Q: How can a small helical binder cover exposed hydrophobic side chains while also satisfying the polar loop backbone around them? That is the problem at this site on pyruvate formate-lyase 1-activating enzyme.

The target sequence: MKNLRYRHEEVVWLEVPGEVSLAYHITGCPLRCKGCHSADTWKVGSGKLLTPEHFSKQLQQYKNLITCVLFMGGEWLPEQLLTYLQLAQEADLKTCLYTGFEKEQVPAELLPLLDYLKTGPWIPERGGLDNPTTNQRFISQRSGVLLNHLFHPTLRKE

The starting 66-residue minibinder: SLERRLEEAVEFFKKRGYSYKYNFSKLSDRAKEELRRVLRMFKENQENEEILKIIAEELRKVLEEQ

Modelled complex:
């Protein structure tokens, strides 16, 4: 049985607008859309094993800080990811997935368990969510509303 | 006020070895909104040292946005 593994577990404040998220940077992505990167050299067997016991312990430890769990990747193991999304919802946390796939390529069983979804491969010349030219989409799954504007900087004093 | 709440948090973390450099009047509206979130979490977590470390580092990031 293949299990989710992660390179980083961290609390992030900006990646899901309006939420404080416990983020897992999932390893082992099978995508070749940016396959020129060294990502291929670290993916097989890399990272720490994610377990339901560890995950639930971390959710309890951070319950007074976090409002959301963010998975950066992991949709290629949908049965495993489904388990963790369910655990997050049982802990009254919102859920978010960052994927390099388009939404139509995301396993359909995951979609009802997501409050937020970021889709689209990284295309360097189009930039990320903070850039109006981006191909990437950040969507509230509950309302269907595109939220990319929440990543754009306001006027700055410089 | 937001500035007073910030001063209280900065003094609290100074006793724990953190140091912050900032100019409150130069914080952007976006930075002030993030600061409000950080200070709310600070107030709600004053008994949790591991969470306080996370908050201290986020406070530094928000204040040192240039």
């Amino acid at each position: 049985m293949k299990n989710l593994r992660y390179r980083h577990e961290e609390v992030v404040w900006l990646e899901v607008p309006g939420e404080v998220s416990l983020a897992y940077h999932i390893t082992g992505c099978p995508l070749r859309c940016k396959g020129c990167h060294s990502a291929d050299t670290w993916k097989v067997g890399s990272g720490k094993l994610l377990t339901p016991e560890h995950f639930s312990k971390q959710l309890q430890q951070y319950k007074n800080l976090i409002t959301c769990v963010l998975f950066m990747g992991g949709e290629w193991l949908p049965e495993q990811l489904l388990t963790y999304l369910q655990l997050a919802q049982e802990a009254d946390l919102k859920t978010c997935l960052y994927t390099g796939f388009e939404k139509e390529q995301v396993p359909a069983e995951l979609l009802p368990l997501l409050d937020y979804l970021k889709t689209g491969p990284w295309i360097p010349e189009r930039g990320g969510l903070d850039n109006p030219t981006t191909n990437q989409r950040f969507i509230s799954q509950r309302s269907g509303v595109l939220l990319n504007h929440l990543f754009h900087p306001t006027l700055r004093k410089e | 006020s937001l500035e007073r709440r910030l001063e209280e948090a900065v003094e609290f973390f100074k006793k724990r070895g953190y140091s912050y450099k900032y100019n409150f009047s130069k914080l952007s509206d976006r930075a002030k909104e993030e600061l409000r979130r950080v200070l709310r979490m600070f107030k709600e977590n004053q008994e949790n040292e591991e969470i306080l470390k996370i908050i201290a580092e986020e406070l530094r990031k928000v204040l040192e946005e240039q």

A: The binder meets it mainly with helices 2 and 3. All structures and binding effects here are computed predictions, not laboratory measurements.

Q: The first step is E58F, in helix 3, where the glutamate rests on target W13. What happens?

A: It is predicted to impair binding. F58 still lies against W13, and binder V62 joins it, so the contacts don't explain the setback.

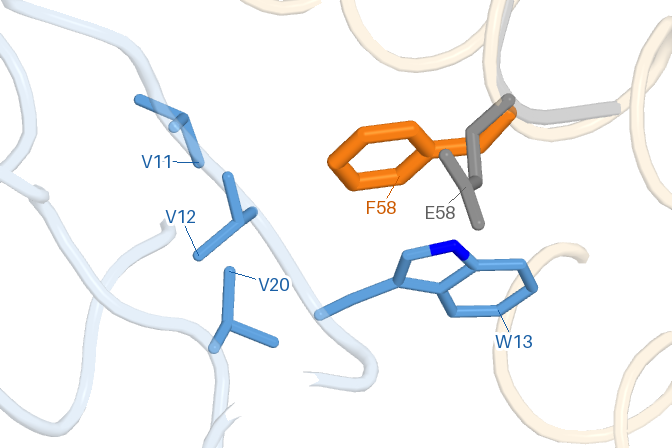
E58F near target V11, V12, W13 and V20, with the old side chain gray, the new one orange and target residues blue. Throughout, dashed lines are the polar contacts of just the one model drawn; only those that persist from model to model count as bonds in the text.

Q: In helix 2, E34 leans on target L14. What about E34Y?

A: The modelled interaction gets weaker. The binder sits differently, with Y34 against target V11, W13, V20 and L65. The large ring may not fit the original arrangement.

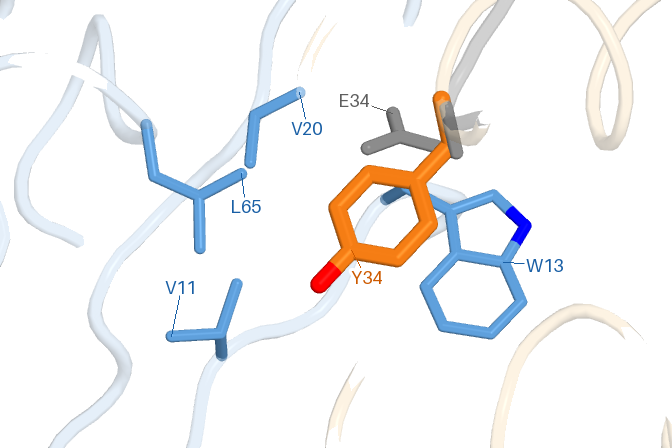
E34Y with target V11, W13, V20 and L65, the old binder overlaid on the new pose.

Q: I54, in helix 3, nestles among target V11, Y62 and L65. How does I54A fare?

A: It comes out far behind in the prediction, with no reliable placement on the target. A methyl group probably leaves this hydrophobic patch underfilled.

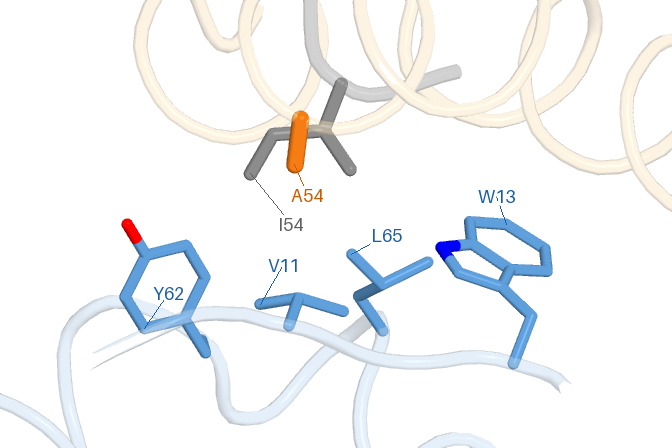
I54A beside target V11, W13, Y62 and L65.

Q: And E34H, back at the glutamate on target L14?

A: This mutation is predicted to improve binding and enters the working design. H34 keeps L14 and adds target W13. A compact, mostly neutral ring plausibly suits these nonpolar neighbours better than a carboxylate.

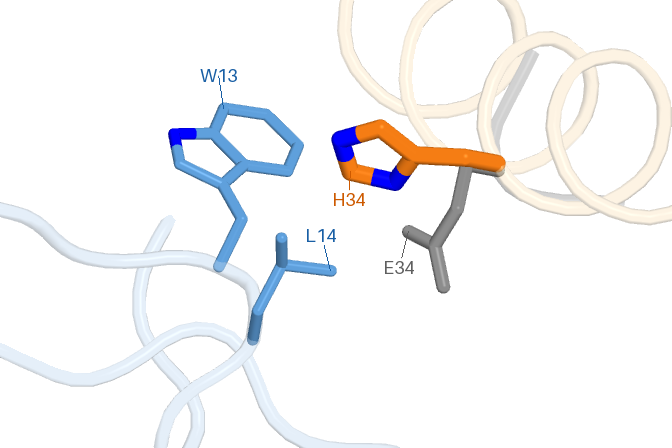
E34H beside target W13 and L14.

Q: What does I54Y do to the isoleucine's seat on target V11, Y62 and L65?

A: Predicted binding is much weaker, and the binder's position becomes uncertain. Taken with alanine, this suggests a space fitted to a medium-sized aliphatic group.

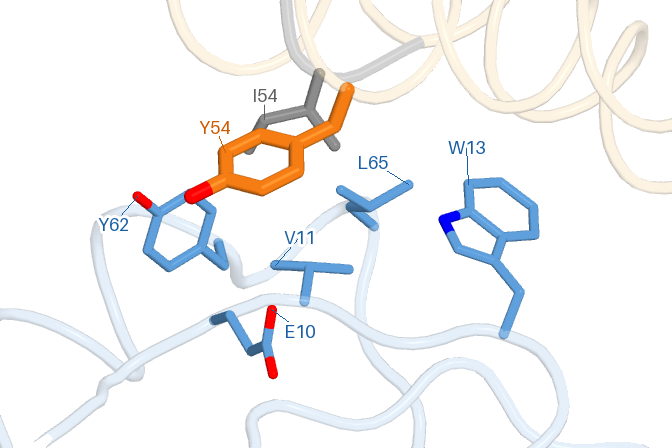
I54Y among target E10, V11, W13, Y62 and L65.

Q: E33, in helix 2, forms a salt bridge with target R156. What follows from E33I?

A: The modelled interaction gets far weaker. I33 only grazes target P153, so the likely cost is a charge pair lost with little packing in return.

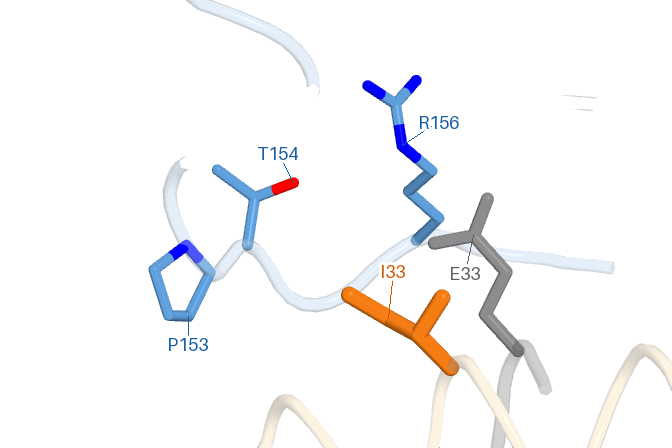
E33I with target P153, T154 and R156.

Q: How about E58M, at the glutamate lying on target W13?

A: It is predicted to impair binding severely, leaving no dependable bound arrangement. With phenylalanine also behind, the glutamate's charge or polarity may matter, even beside an aromatic ring.

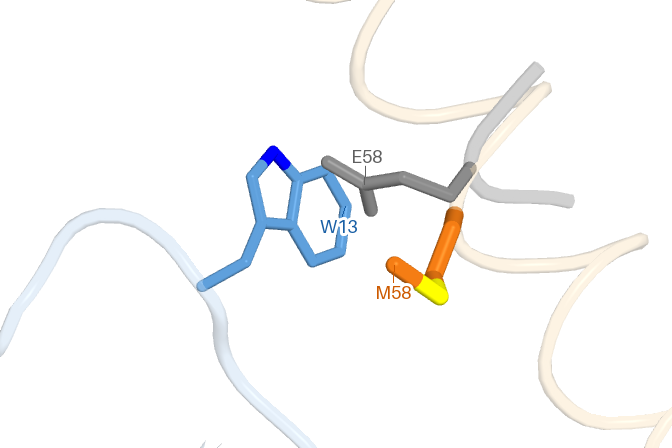
E58M next to target W13.

Q: E50, in helix 3, just brushes target Q61 and Y62. What does E50Q give?

A: That variant is predicted to bind more weakly. Q50 hydrogen-bonds to Q61, but binder R37 loses its bond to the backbone of target E19, which may offset the gain.

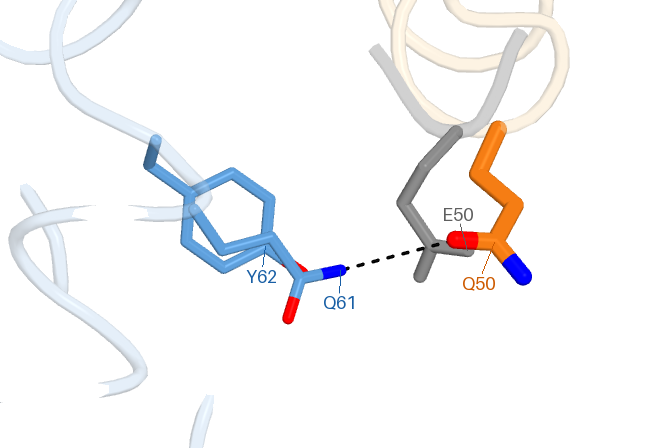
E50Q beside target Q61 and Y62.

Q: D29, in helix 2, has a glancing contact with target E158. And D29Y?

A: Predicted binding is essentially unchanged, so D29 stays. Y29 lies against target K157, near the chain's end, where a contact may be too exposed to add much.

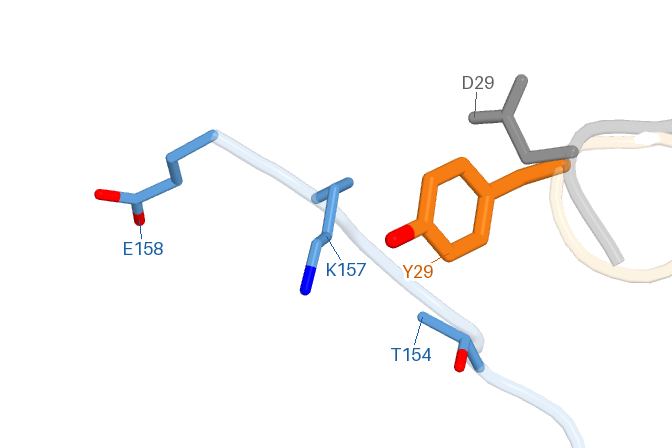
D29Y with target T154, K157 and E158.

Q: N48, in a binder loop, only skims target Q61. How does N48H do?

A: It comes out behind in the prediction. H48 makes no lasting contact with the target, though losing so faint a touch hardly explains the result.

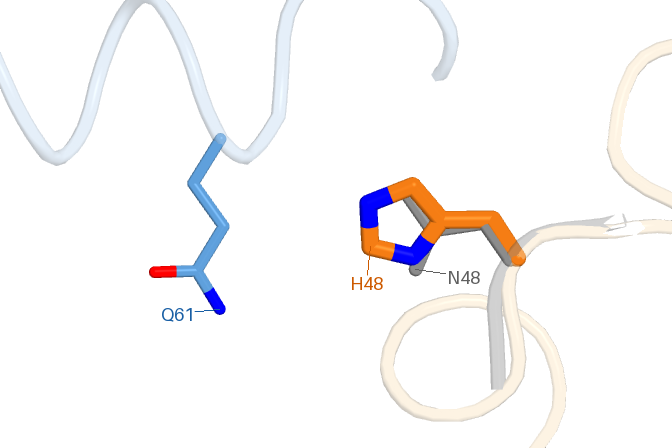
N48H near target Q61.

Q: H34 rests on target W13 and L14. What is the effect of H34L?

A: The modelled interaction weakens. Leucine reaches both residues too, which suggests that histidine's flat shape or polarity offers something beyond hydrophobic contact.

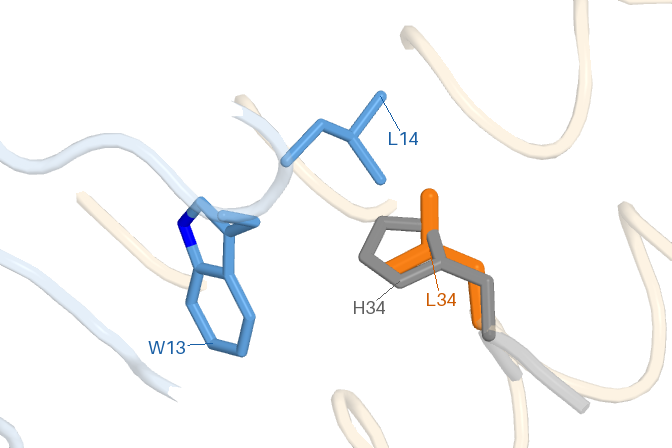
H34L with target W13 and L14.

Q: I55, in helix 3, is at the fringe of target W13. What about I55V?

A: It is predicted to bind far more weakly, and no trustworthy complex emerges. That light contact doesn't account for it; perhaps the missing carbon supports the binder's own helix packing.

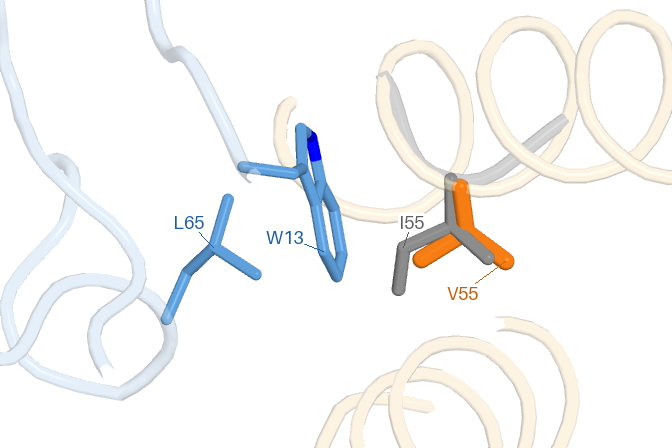
I55V overlaid on the earlier design's pose, with target W13 and L65.

Q: L27, in a binder loop, has no consistent contact with the target. What does L27E do?

A: It comes out ahead in the prediction, making the working design L27E+E34H. E27 has no regular target partner either. Binder R37 now packs against target W13, G18 and V20 and gives up its E19 backbone bond, while binder H34 leaves W13. The benefit seems indirect, possibly through a shift in the seating of helix 2.

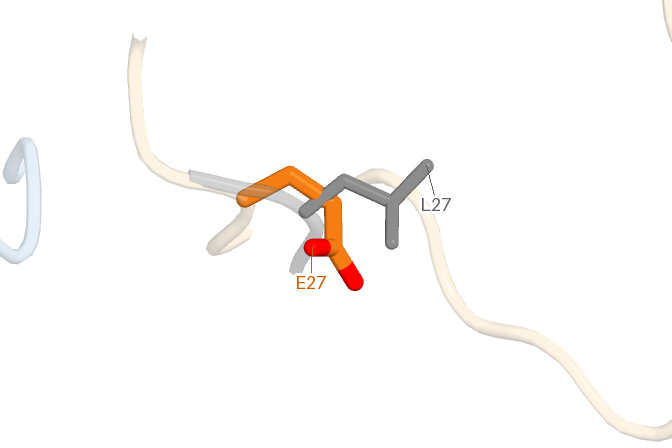
L27E, with the old binder overlaid on the new pose and no target residue near enough to draw.

Q: In this background H34 touches only target L14. How does H34L fare here?

A: Again it is predicted to impair binding. L34 keeps L14, but packing is lost between binder M41 and target V20, binder N45 and target N64, and binder I55 and target L65. Position 34 may influence how the whole face settles.

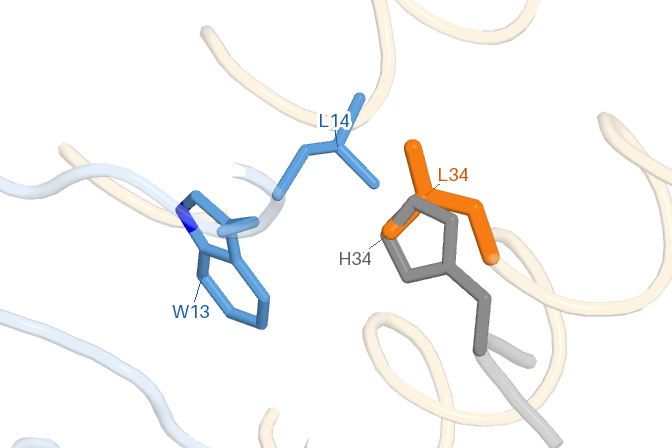
H34L beside target W13 and L14.

Q: And H34T, at that same contact with target L14?

A: It falls far behind in the prediction. T34 scarcely reaches L14, binder R37 stops packing against target W13 and V20, and binder M41 also loses V20. Threonine is probably too short, and its branching is unfavorable in helices.

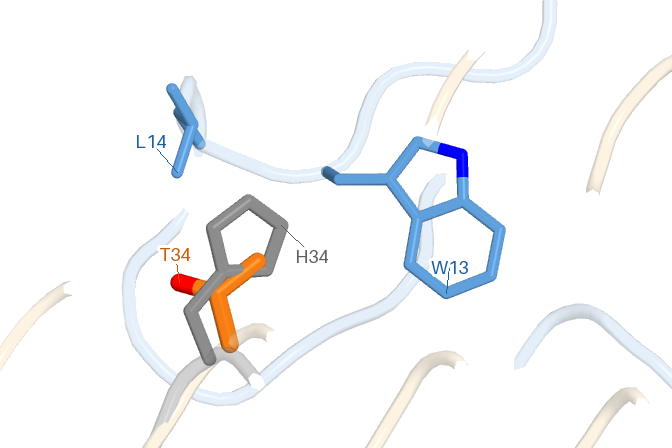
H34T near target W13 and L14.

Q: R37, in helix 2, hydrogen-bonds to the backbone of target W13 and lies against W13, G18 and V20. What happens with R37L?

A: The variant is predicted to bind more tightly and becomes the working design. L37 keeps that packing without the hydrogen bond. Binder D29 gains bonds to the backbone of target P153 and L155 and packs against L155, while binder I54 loses target V11. Leucine probably covers this patch without the cost of partly burying a charge.

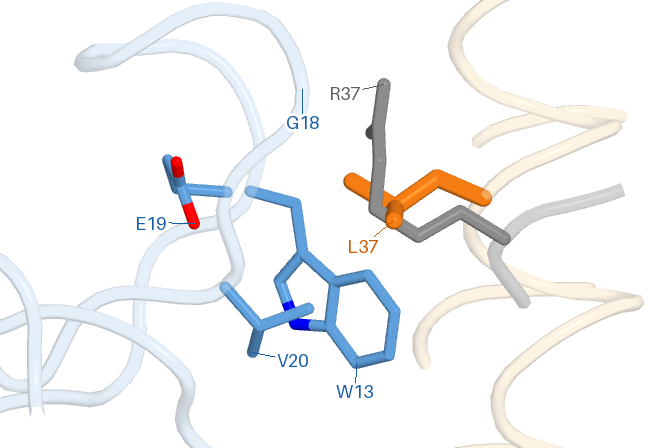
R37L among target W13, G18, E19 and V20.

Q: Which design is best overall?

A: L27E+E34H+R37L, which is predicted to bind far more tightly than the start, with a confidently modelled interface.

Its sequence: SLERRLEEAVEFFKKRGYSYKYNFSKESDRAKEHLRLVLRMFKENQENEEILKIIAEELRKVLEEQ

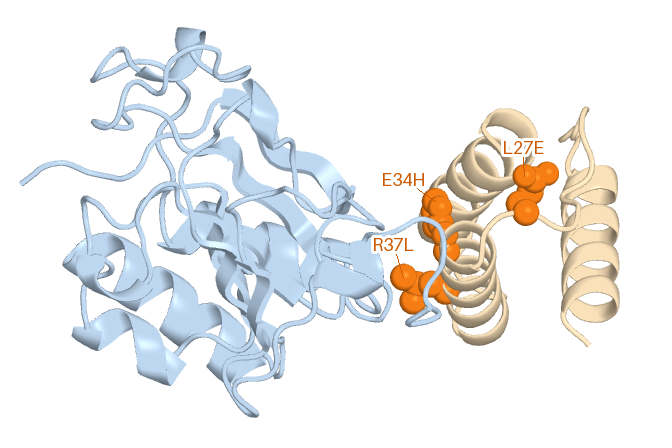
The final complex, with the target pale blue, the binder pale orange and the side chains changed by L27E+E34H+R37L as orange spheres.

Q: So what does this target want from a binder?

A: The predictions favor a closely fitted hydrophobic centre. Binder L37, V38 and M41 cover target W13, with L37 and M41 also reaching V20, while binder I51, I54 and I55 gather on target L65 and, for the first two, Y62. Leucine is preferred over arginine at 37, isoleucine at 54 and 55, and histidine at 34, against target L14.

Around that centre they favor polar residues. Binder D29 and R30 hydrogen-bond to the backbone of the target's tail, binder N45 to the backbone of target N64, and binder E50 to target Q61. Glutamate is also preferred at 27, 33 and 58, although E33 ends up against target L155 rather than paired with R156.

They disfavor shrinking 54 or 55, tyrosine at 54, hydrophobic replacements at 33 or 58, and tyrosine, leucine or threonine at 34. An added contact alone is a poor guide to predicted binding, since the rest of the interface can shift with it.